The target is a DUF4158 domain-containing protein from Gammaproteobacteria, possibly a single domain of it.

Target sequence: MVVKNKLLTILSGAEQEALYGLPDFDDGQQLEYLSLSEAELSLATSRPGIDAQVYCILQISYFKVKHAFFRFAWTLDVESDVAFVLSRYFHSEVFEPEAITDHEHYTQRRQIAKLFGYRPWSKEFLHQLTQQAAQVARRDVTPGFVASELIVWLHEHKIIRPGYTTL

Its site is largely hydrophobic, formed by helices between Leu126 and Leu154 and by nearby loops carrying Ile10, Trp121 and Pro162. Arg138 adds a positive charge.

The starting design is a 63-residue minibinder: MTEKDRKRLREMEEQIVSPELKKKFEEVSKAIEKEAKAEGKSPSEIAAELIGVAILLLFFLPS

Structure prediction before any mutation:
């Protein structure tokens, strides 16, 4: 049995995609979010090799939209964004990427969080988030609504959203 | 708390599989009920608060 699917029994597919899915950028969103600032690009180009650099550009851009980090692979889900990044920042370099290591992924997470002034999740925030959950639910107990409001609260307080393993 | 709310809450509690988070839910639930009694909150308000905490734990649970 896949334990991860228990969250799926409470949220609709649309709600799950909105809360946990990779961004699905249209052309305007690619131009807005995949166009990095000087500081963002400096961080991404500091990574070892083109694979890590492209991964980091995508991760920064996805973080700017969802305020969360994604462990993604080189699938169709990111293919359009990869093409955009290669065209904009890499002049016809060969791109035959290998999977990004866990070490590189978590290094990028820490550096991106630091760049944007986000604090890592810690148990000290649990009391406040619990109070917020109770307060929000008095307005509407719909699971998607409550979860969405908690994510907004975390973003407003610049706290990295806890992953499935961090509470 | 209505019977529908009680059933929904029980179903959510059963999906909290981590022993650590179950203990946390029990602790928070007791605190909420104690404060609700002291403040005169309605059963409906108490149920909503407990459901909100259960949703928090389910959506942010470690896998």

Its third helix supplies most of the interface, including a salt bridge from binder Glu49 to target Arg138. All structures here are computed, and every verdict on binding is a prediction drawn from them, not a measurement. Each mutant is made from, and compared with, the best design so far, called the incumbent.

G52L replaces a third-helix glycine that grazes target Ala133, Ala137 and Val146. It is predicted to impair binding severely. No reliable pose emerges, probably because the helices approach too closely here to admit leucine.

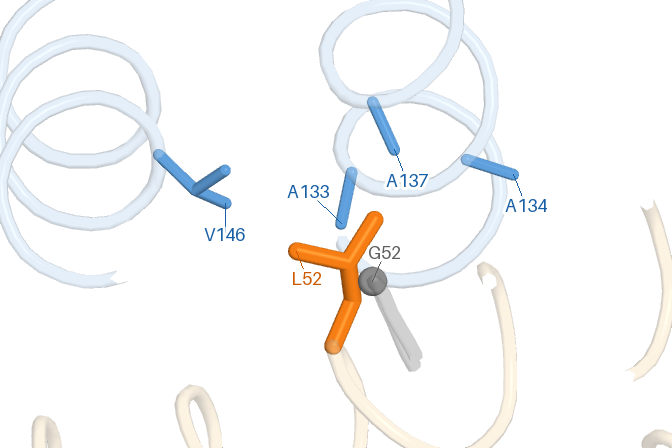
G52L near target Ala133, Ala137 and Val146, with the old residue gray, the new orange and the target's residues blue. Only one of the repeated predictions is pictured each time, with dashes for its possible hydrogen bonds; the text counts only contacts that most of the models share.

I55F+F59I swaps two binder side chains: Ile55, which rests on target Pro143 and Val146, and Phe59, which meets target Ile10 and Leu11. The mutant is a poorer predicted binder. Its placement is uncertain, and this comparison alone cannot assign blame to either replacement.

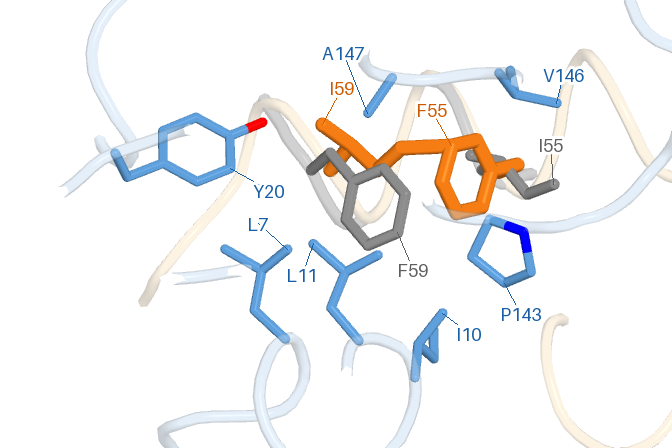
I55F+F59I beside target Ile10, Leu11, Pro143 and Val146.

K41G removes a loop lysine lying near the like charge of target Arg138. A much weaker binder is expected. The model finds no dependable pose, and the contacts do not explain the loss, although glycine may loosen the loop leading into the third helix.

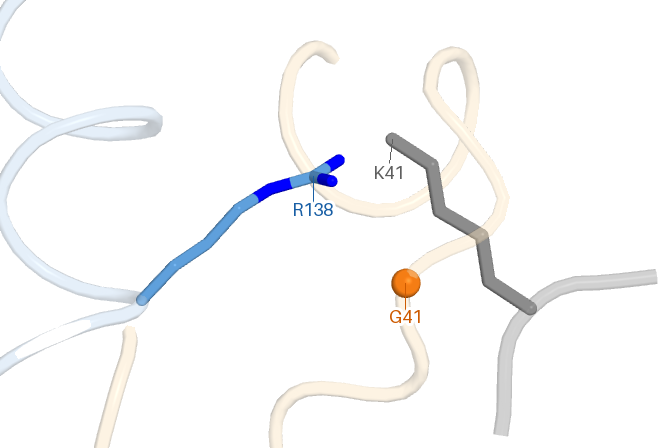
K41G near target Arg138.

Q15A shortens a first-helix glutamine that brushes target Lys6 and Ile10. Predicted binding is essentially unchanged, and the incumbent stays. Alanine packs against Lys6, while binder Arg8 gains a hydrogen bond to the backbone of target Val141. The glutamine appears dispensable.

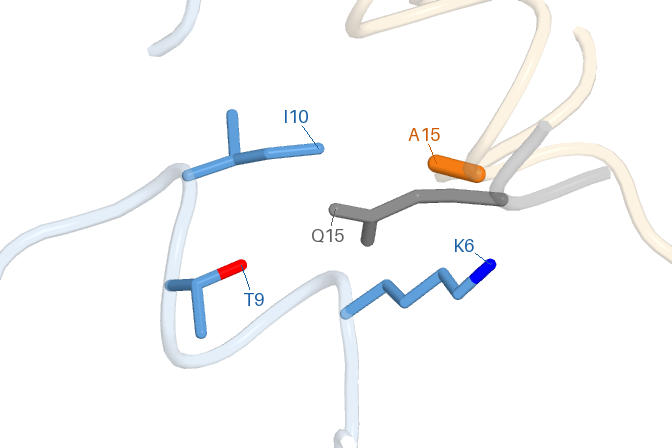
Q15A with target Lys6, Thr9 and Ile10.

L56W enlarges a third-helix leucine seated among target Leu129, Thr130, Ala133 and Leu150. The replacement is computed to be unfavorable. The complex cannot be modeled with confidence, suggesting that the broad indole ring suits this pocket poorly.

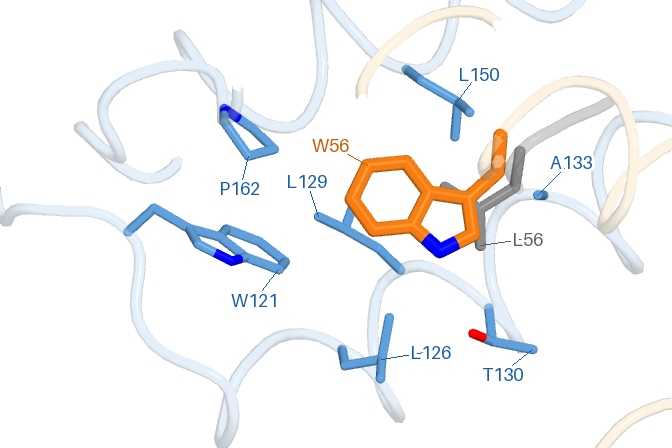
L56W among target Leu129, Thr130, Ala133 and Leu150.

F59I, now alone, replaces the ring lying against target Ile10 and Leu11. It is predicted to improve binding greatly, and this mutant becomes the incumbent. Isoleucine keeps both contacts and adds target Leu7, Tyr20 and Ala147, so a compact, branched side chain apparently nestles in better. In hindsight, I55F is the likely liability in the earlier swap.

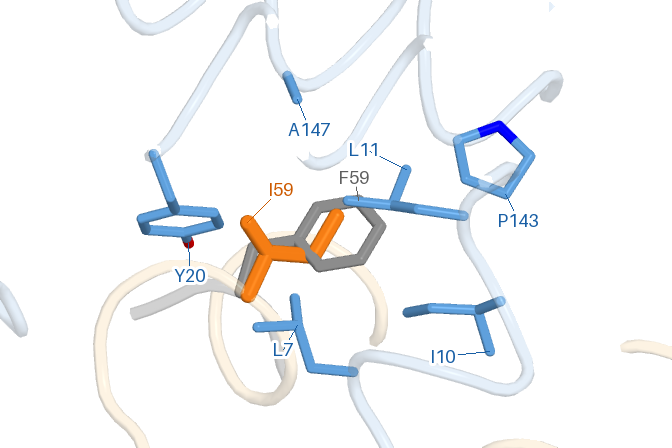
F59I among target Leu7, Ile10, Leu11, Tyr20 and Ala147.

I16Q alters a loop isoleucine with no persistent target contact. The result is a far poorer predicted binder. The glutamine's backbone hydrogen-bonds to target Lys6, and binder Glu45 and Ala48 engage target Arg138, but binder Val28 leaves target Thr130. Isoleucine may support the binder's own fold, a role that extra contacts cannot replace.

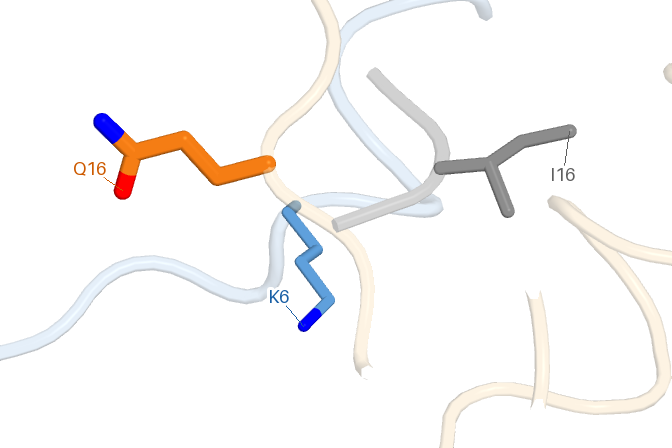
I16Q near target Lys6, with the old binder laid onto the new pose.

D5Q neutralizes a first-helix aspartate at the fringe of target Val141. This mutant is expected to be a weaker binder. Glutamine makes no lasting contact, and the cost may lie within the binder, since negative charge near a helix's start tends to stabilize it.

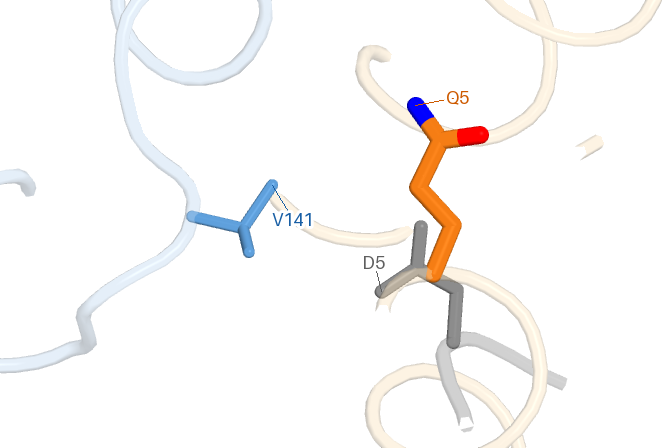
D5Q near target Val141.

L56I puts an isomer in place of the leucine held by target Leu129, Thr130, Ala133 and Leu150. The change is computed to be strongly unfavorable, leaving no trustworthy pose. Because size and hydrophobicity hardly change, the pocket probably discriminates by shape.

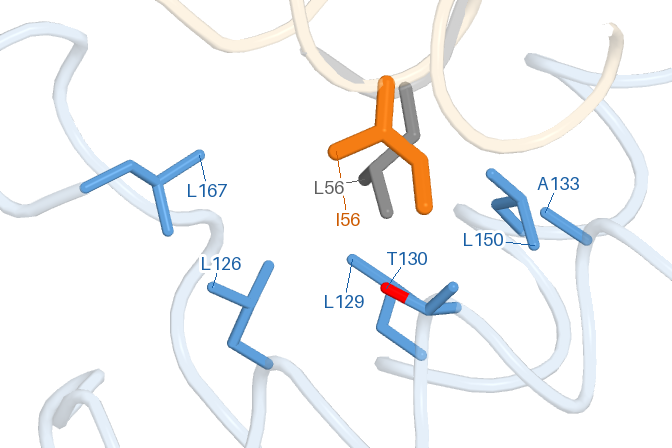
L56I among target Leu129, Thr130, Ala133 and Leu150.

E49D+L56K changes the same leucine along with binder Glu49, which lies against target Ala134 and pairs with Arg138. Together they are predicted to impair binding sharply. No convincing pose results. Burying lysine in a hydrophobic pocket is a plausible cause, though the shorter acid could also strain the salt bridge.

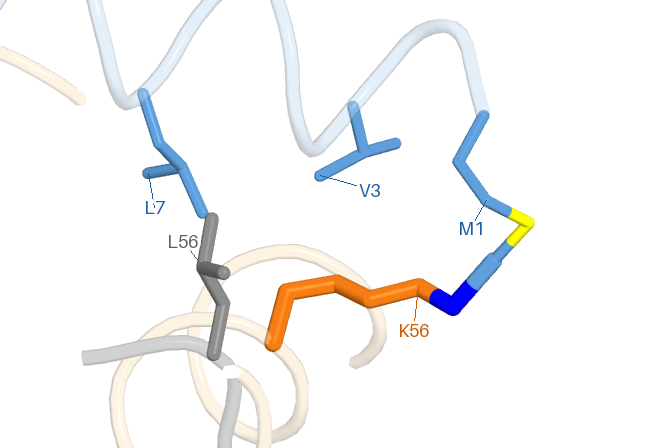
L56K with target Met1, Val3 and Leu7, the old binder laid onto the new pose.

E45N removes a third-helix charge that only skims target Arg138. The replacement is computed to be neutral and is not kept. Asparagine skims the arginine too, suggesting that this acid contributes little.

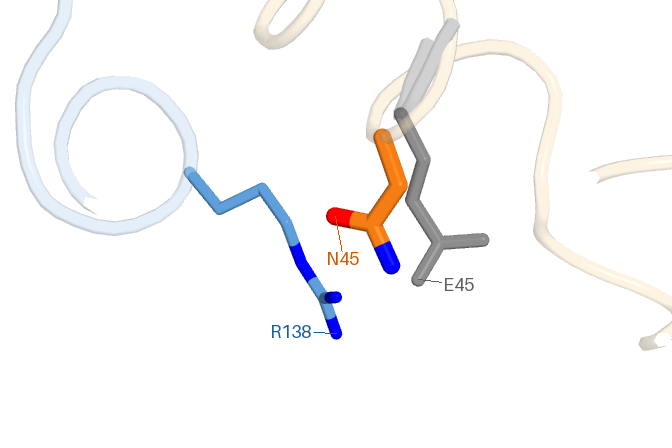
E45N beside target Arg138.

A48F enlarges a third-helix alanine in light contact with target Ala137, Arg138 and Val141. It yields a poorer predicted binder. The ring packs against Arg138 and Val141, and binder Arg8, Met12 and Glu45 gain contacts, none of which explains the decline. The rigid ring may be awkward to accommodate.

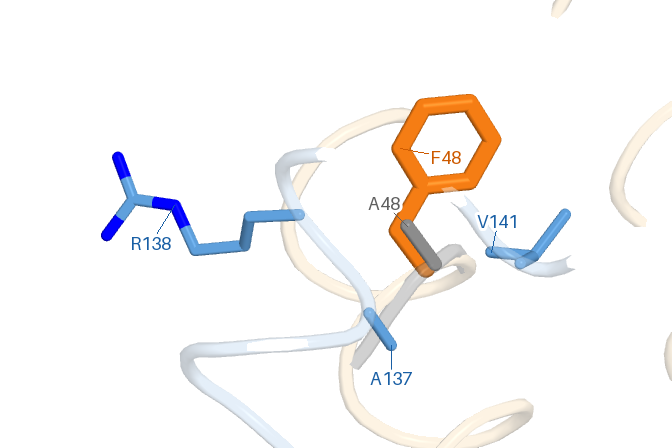
A48F beside target Ala137, Arg138 and Val141.

A48K+L61F changes that alanine together with binder Leu61, a loop residue resting on target Trp121 and Pro162. The pair is predicted to improve binding, and both replacements are carried forward. Lys48 lies along target Arg138 and Val141, Phe61 adds target Leu126 to the leucine's contacts, and binder Arg8 settles against Val141. A flexible chain at 48 or broader hydrophobic cover at 61 could be responsible, but neither is tested alone.

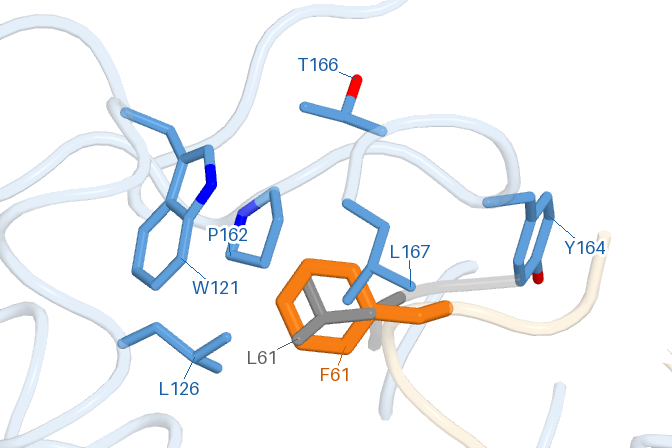
L61F among target Trp121, Leu126 and Pro162.

E49L+V53F replaces the glutamate paired with target Arg138 and a third-helix valine touching target Thr130. The combination is computed to be unfavorable. Leu49 still meets target Ala134 and Phe53 meets Thr130, but the salt bridge disappears, and binder Val28 and Lys48 part from Thr130 and Arg138, respectively. The missing charge pair is a likely cause, though the added ring may contribute.

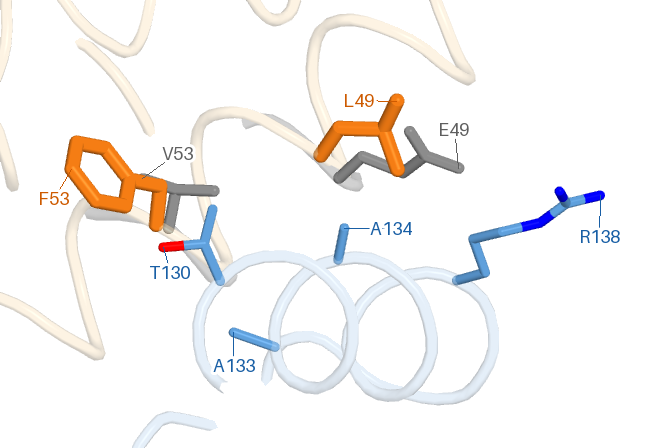
E49L+V53F facing target Thr130, Ala134 and Arg138.

E35R+F61Y reverses a second-helix charge that grazes target Gln131 and adds a hydroxyl to the ring covering target Trp121, Leu126 and Pro162. A weaker binder is expected. Arg35 remains peripheral. Tyr61 keeps Leu126 and hydrogen-bonds to target Lys123 but leaves Trp121 and Pro162, while binder Ile59 loses target Ala147. The hydroxyl may draw the ring off its hydrophobic patch, although the charge reversal cannot be excluded.

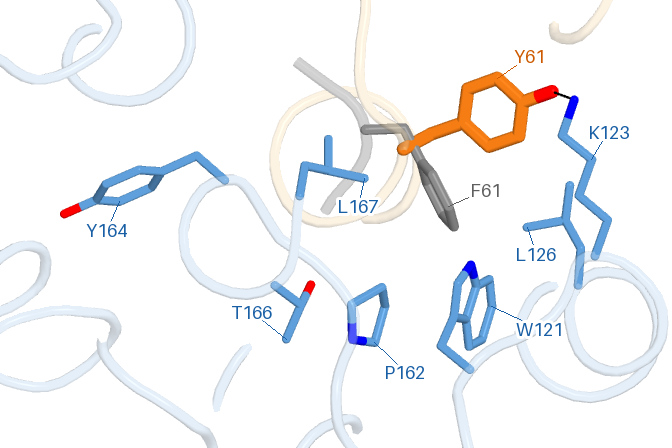
F61Y among target Trp121, Lys123, Leu126 and Pro162.

R8Q+E14D alters two first-helix residues, an arginine lying on target Val141 and a glutamate without a regular target partner. Predicted binding holds about level, so the incumbent remains. Gln8 keeps the Val141 contact and hydrogen-bonds to its backbone, while Asp14 stays clear of the target. Charge at position 8 seems unnecessary.

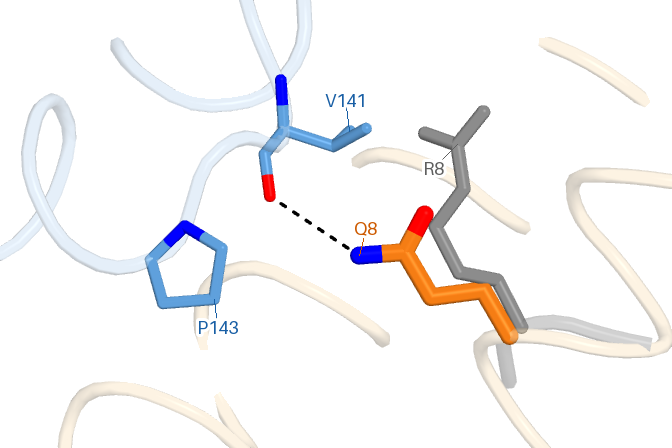
R8Q beside target Val141 and Pro143.

V28L lengthens a second-helix valine that touches target Thr130. Expected to be a stronger binder, this mutant takes over as the incumbent. Leucine retains Thr130, which binder Ile32 now also reaches, and binder Lys24 gains target Leu167. Leucine's greater reach and helix propensity may seat the whole helix better.

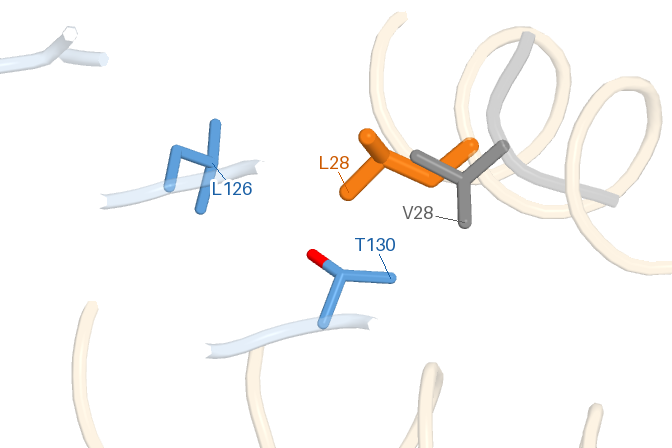
V28L near target Leu126 and Thr130.

L28H+L56W replaces that leucine on target Thr130 and the one enclosed by target Leu129, Thr130, Ala133 and Leu150. The mutant is a much poorer predicted binder. His28 still touches Thr130, and Trp56 hydrogen-bonds to it while spreading to target Trp121, Leu126 and Pro162. However, binder Lys24 and Ile32 lose their recently gained contacts. Tryptophan, already unfavorable alone, may wedge the second helix away, and the more polar histidine may add to the cost.

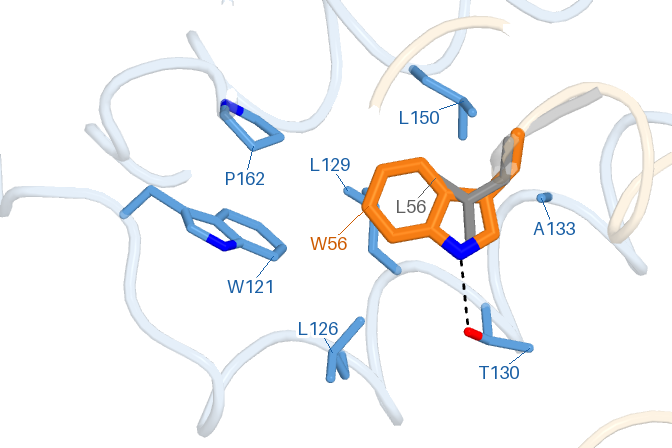
L56W among target Trp121, Leu126, Thr130, Leu150 and Pro162.

The best design overall carries V28L+A48K+F59I+L61F. It has a confidently modeled interface and is a far better predicted binder than the start.

Final sequence: MTEKDRKRLREMEEQIVSPELKKKFEELSKAIEKEAKAEGKSPSEIAKELIGVAILLLIFFPS

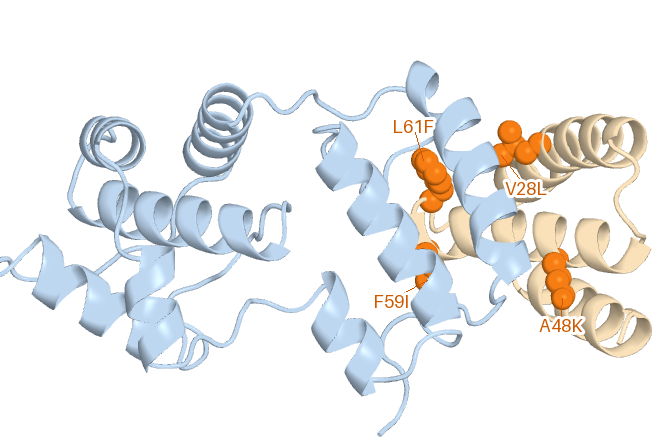
The final complex, with the target pale blue, the binder pale orange and the side chains that differ from the start as orange spheres.

Against this target, the predictions favor a closely fitted hydrophobic third helix. On the binder, that means glycine at 52, leucine at 56 in the pocket by target Leu150, isoleucine at 59 against target Ile10 and Leu11, and probably isoleucine at 55. Binder Phe60, never varied, covers target Leu150, Ile151, Leu154 and Pro162. Around this core, the models prefer leucine at 28 against target Thr130 and, on the evidence of paired replacements only, glutamate at 49 opposite target Arg138 and lysine at 48 combined with phenylalanine at 61.

Binder positions 8, 14, 15 and 45 tolerate the replacements tried. The predictions argue against bulk at 52, phenylalanine at 48 or 55, reshaping the leucine at 56, and disturbing the binder's loop residues Ile16 and Lys41. Additional contacts alone do not ensure stronger predicted binding, and the fit of each side chain appears to matter more.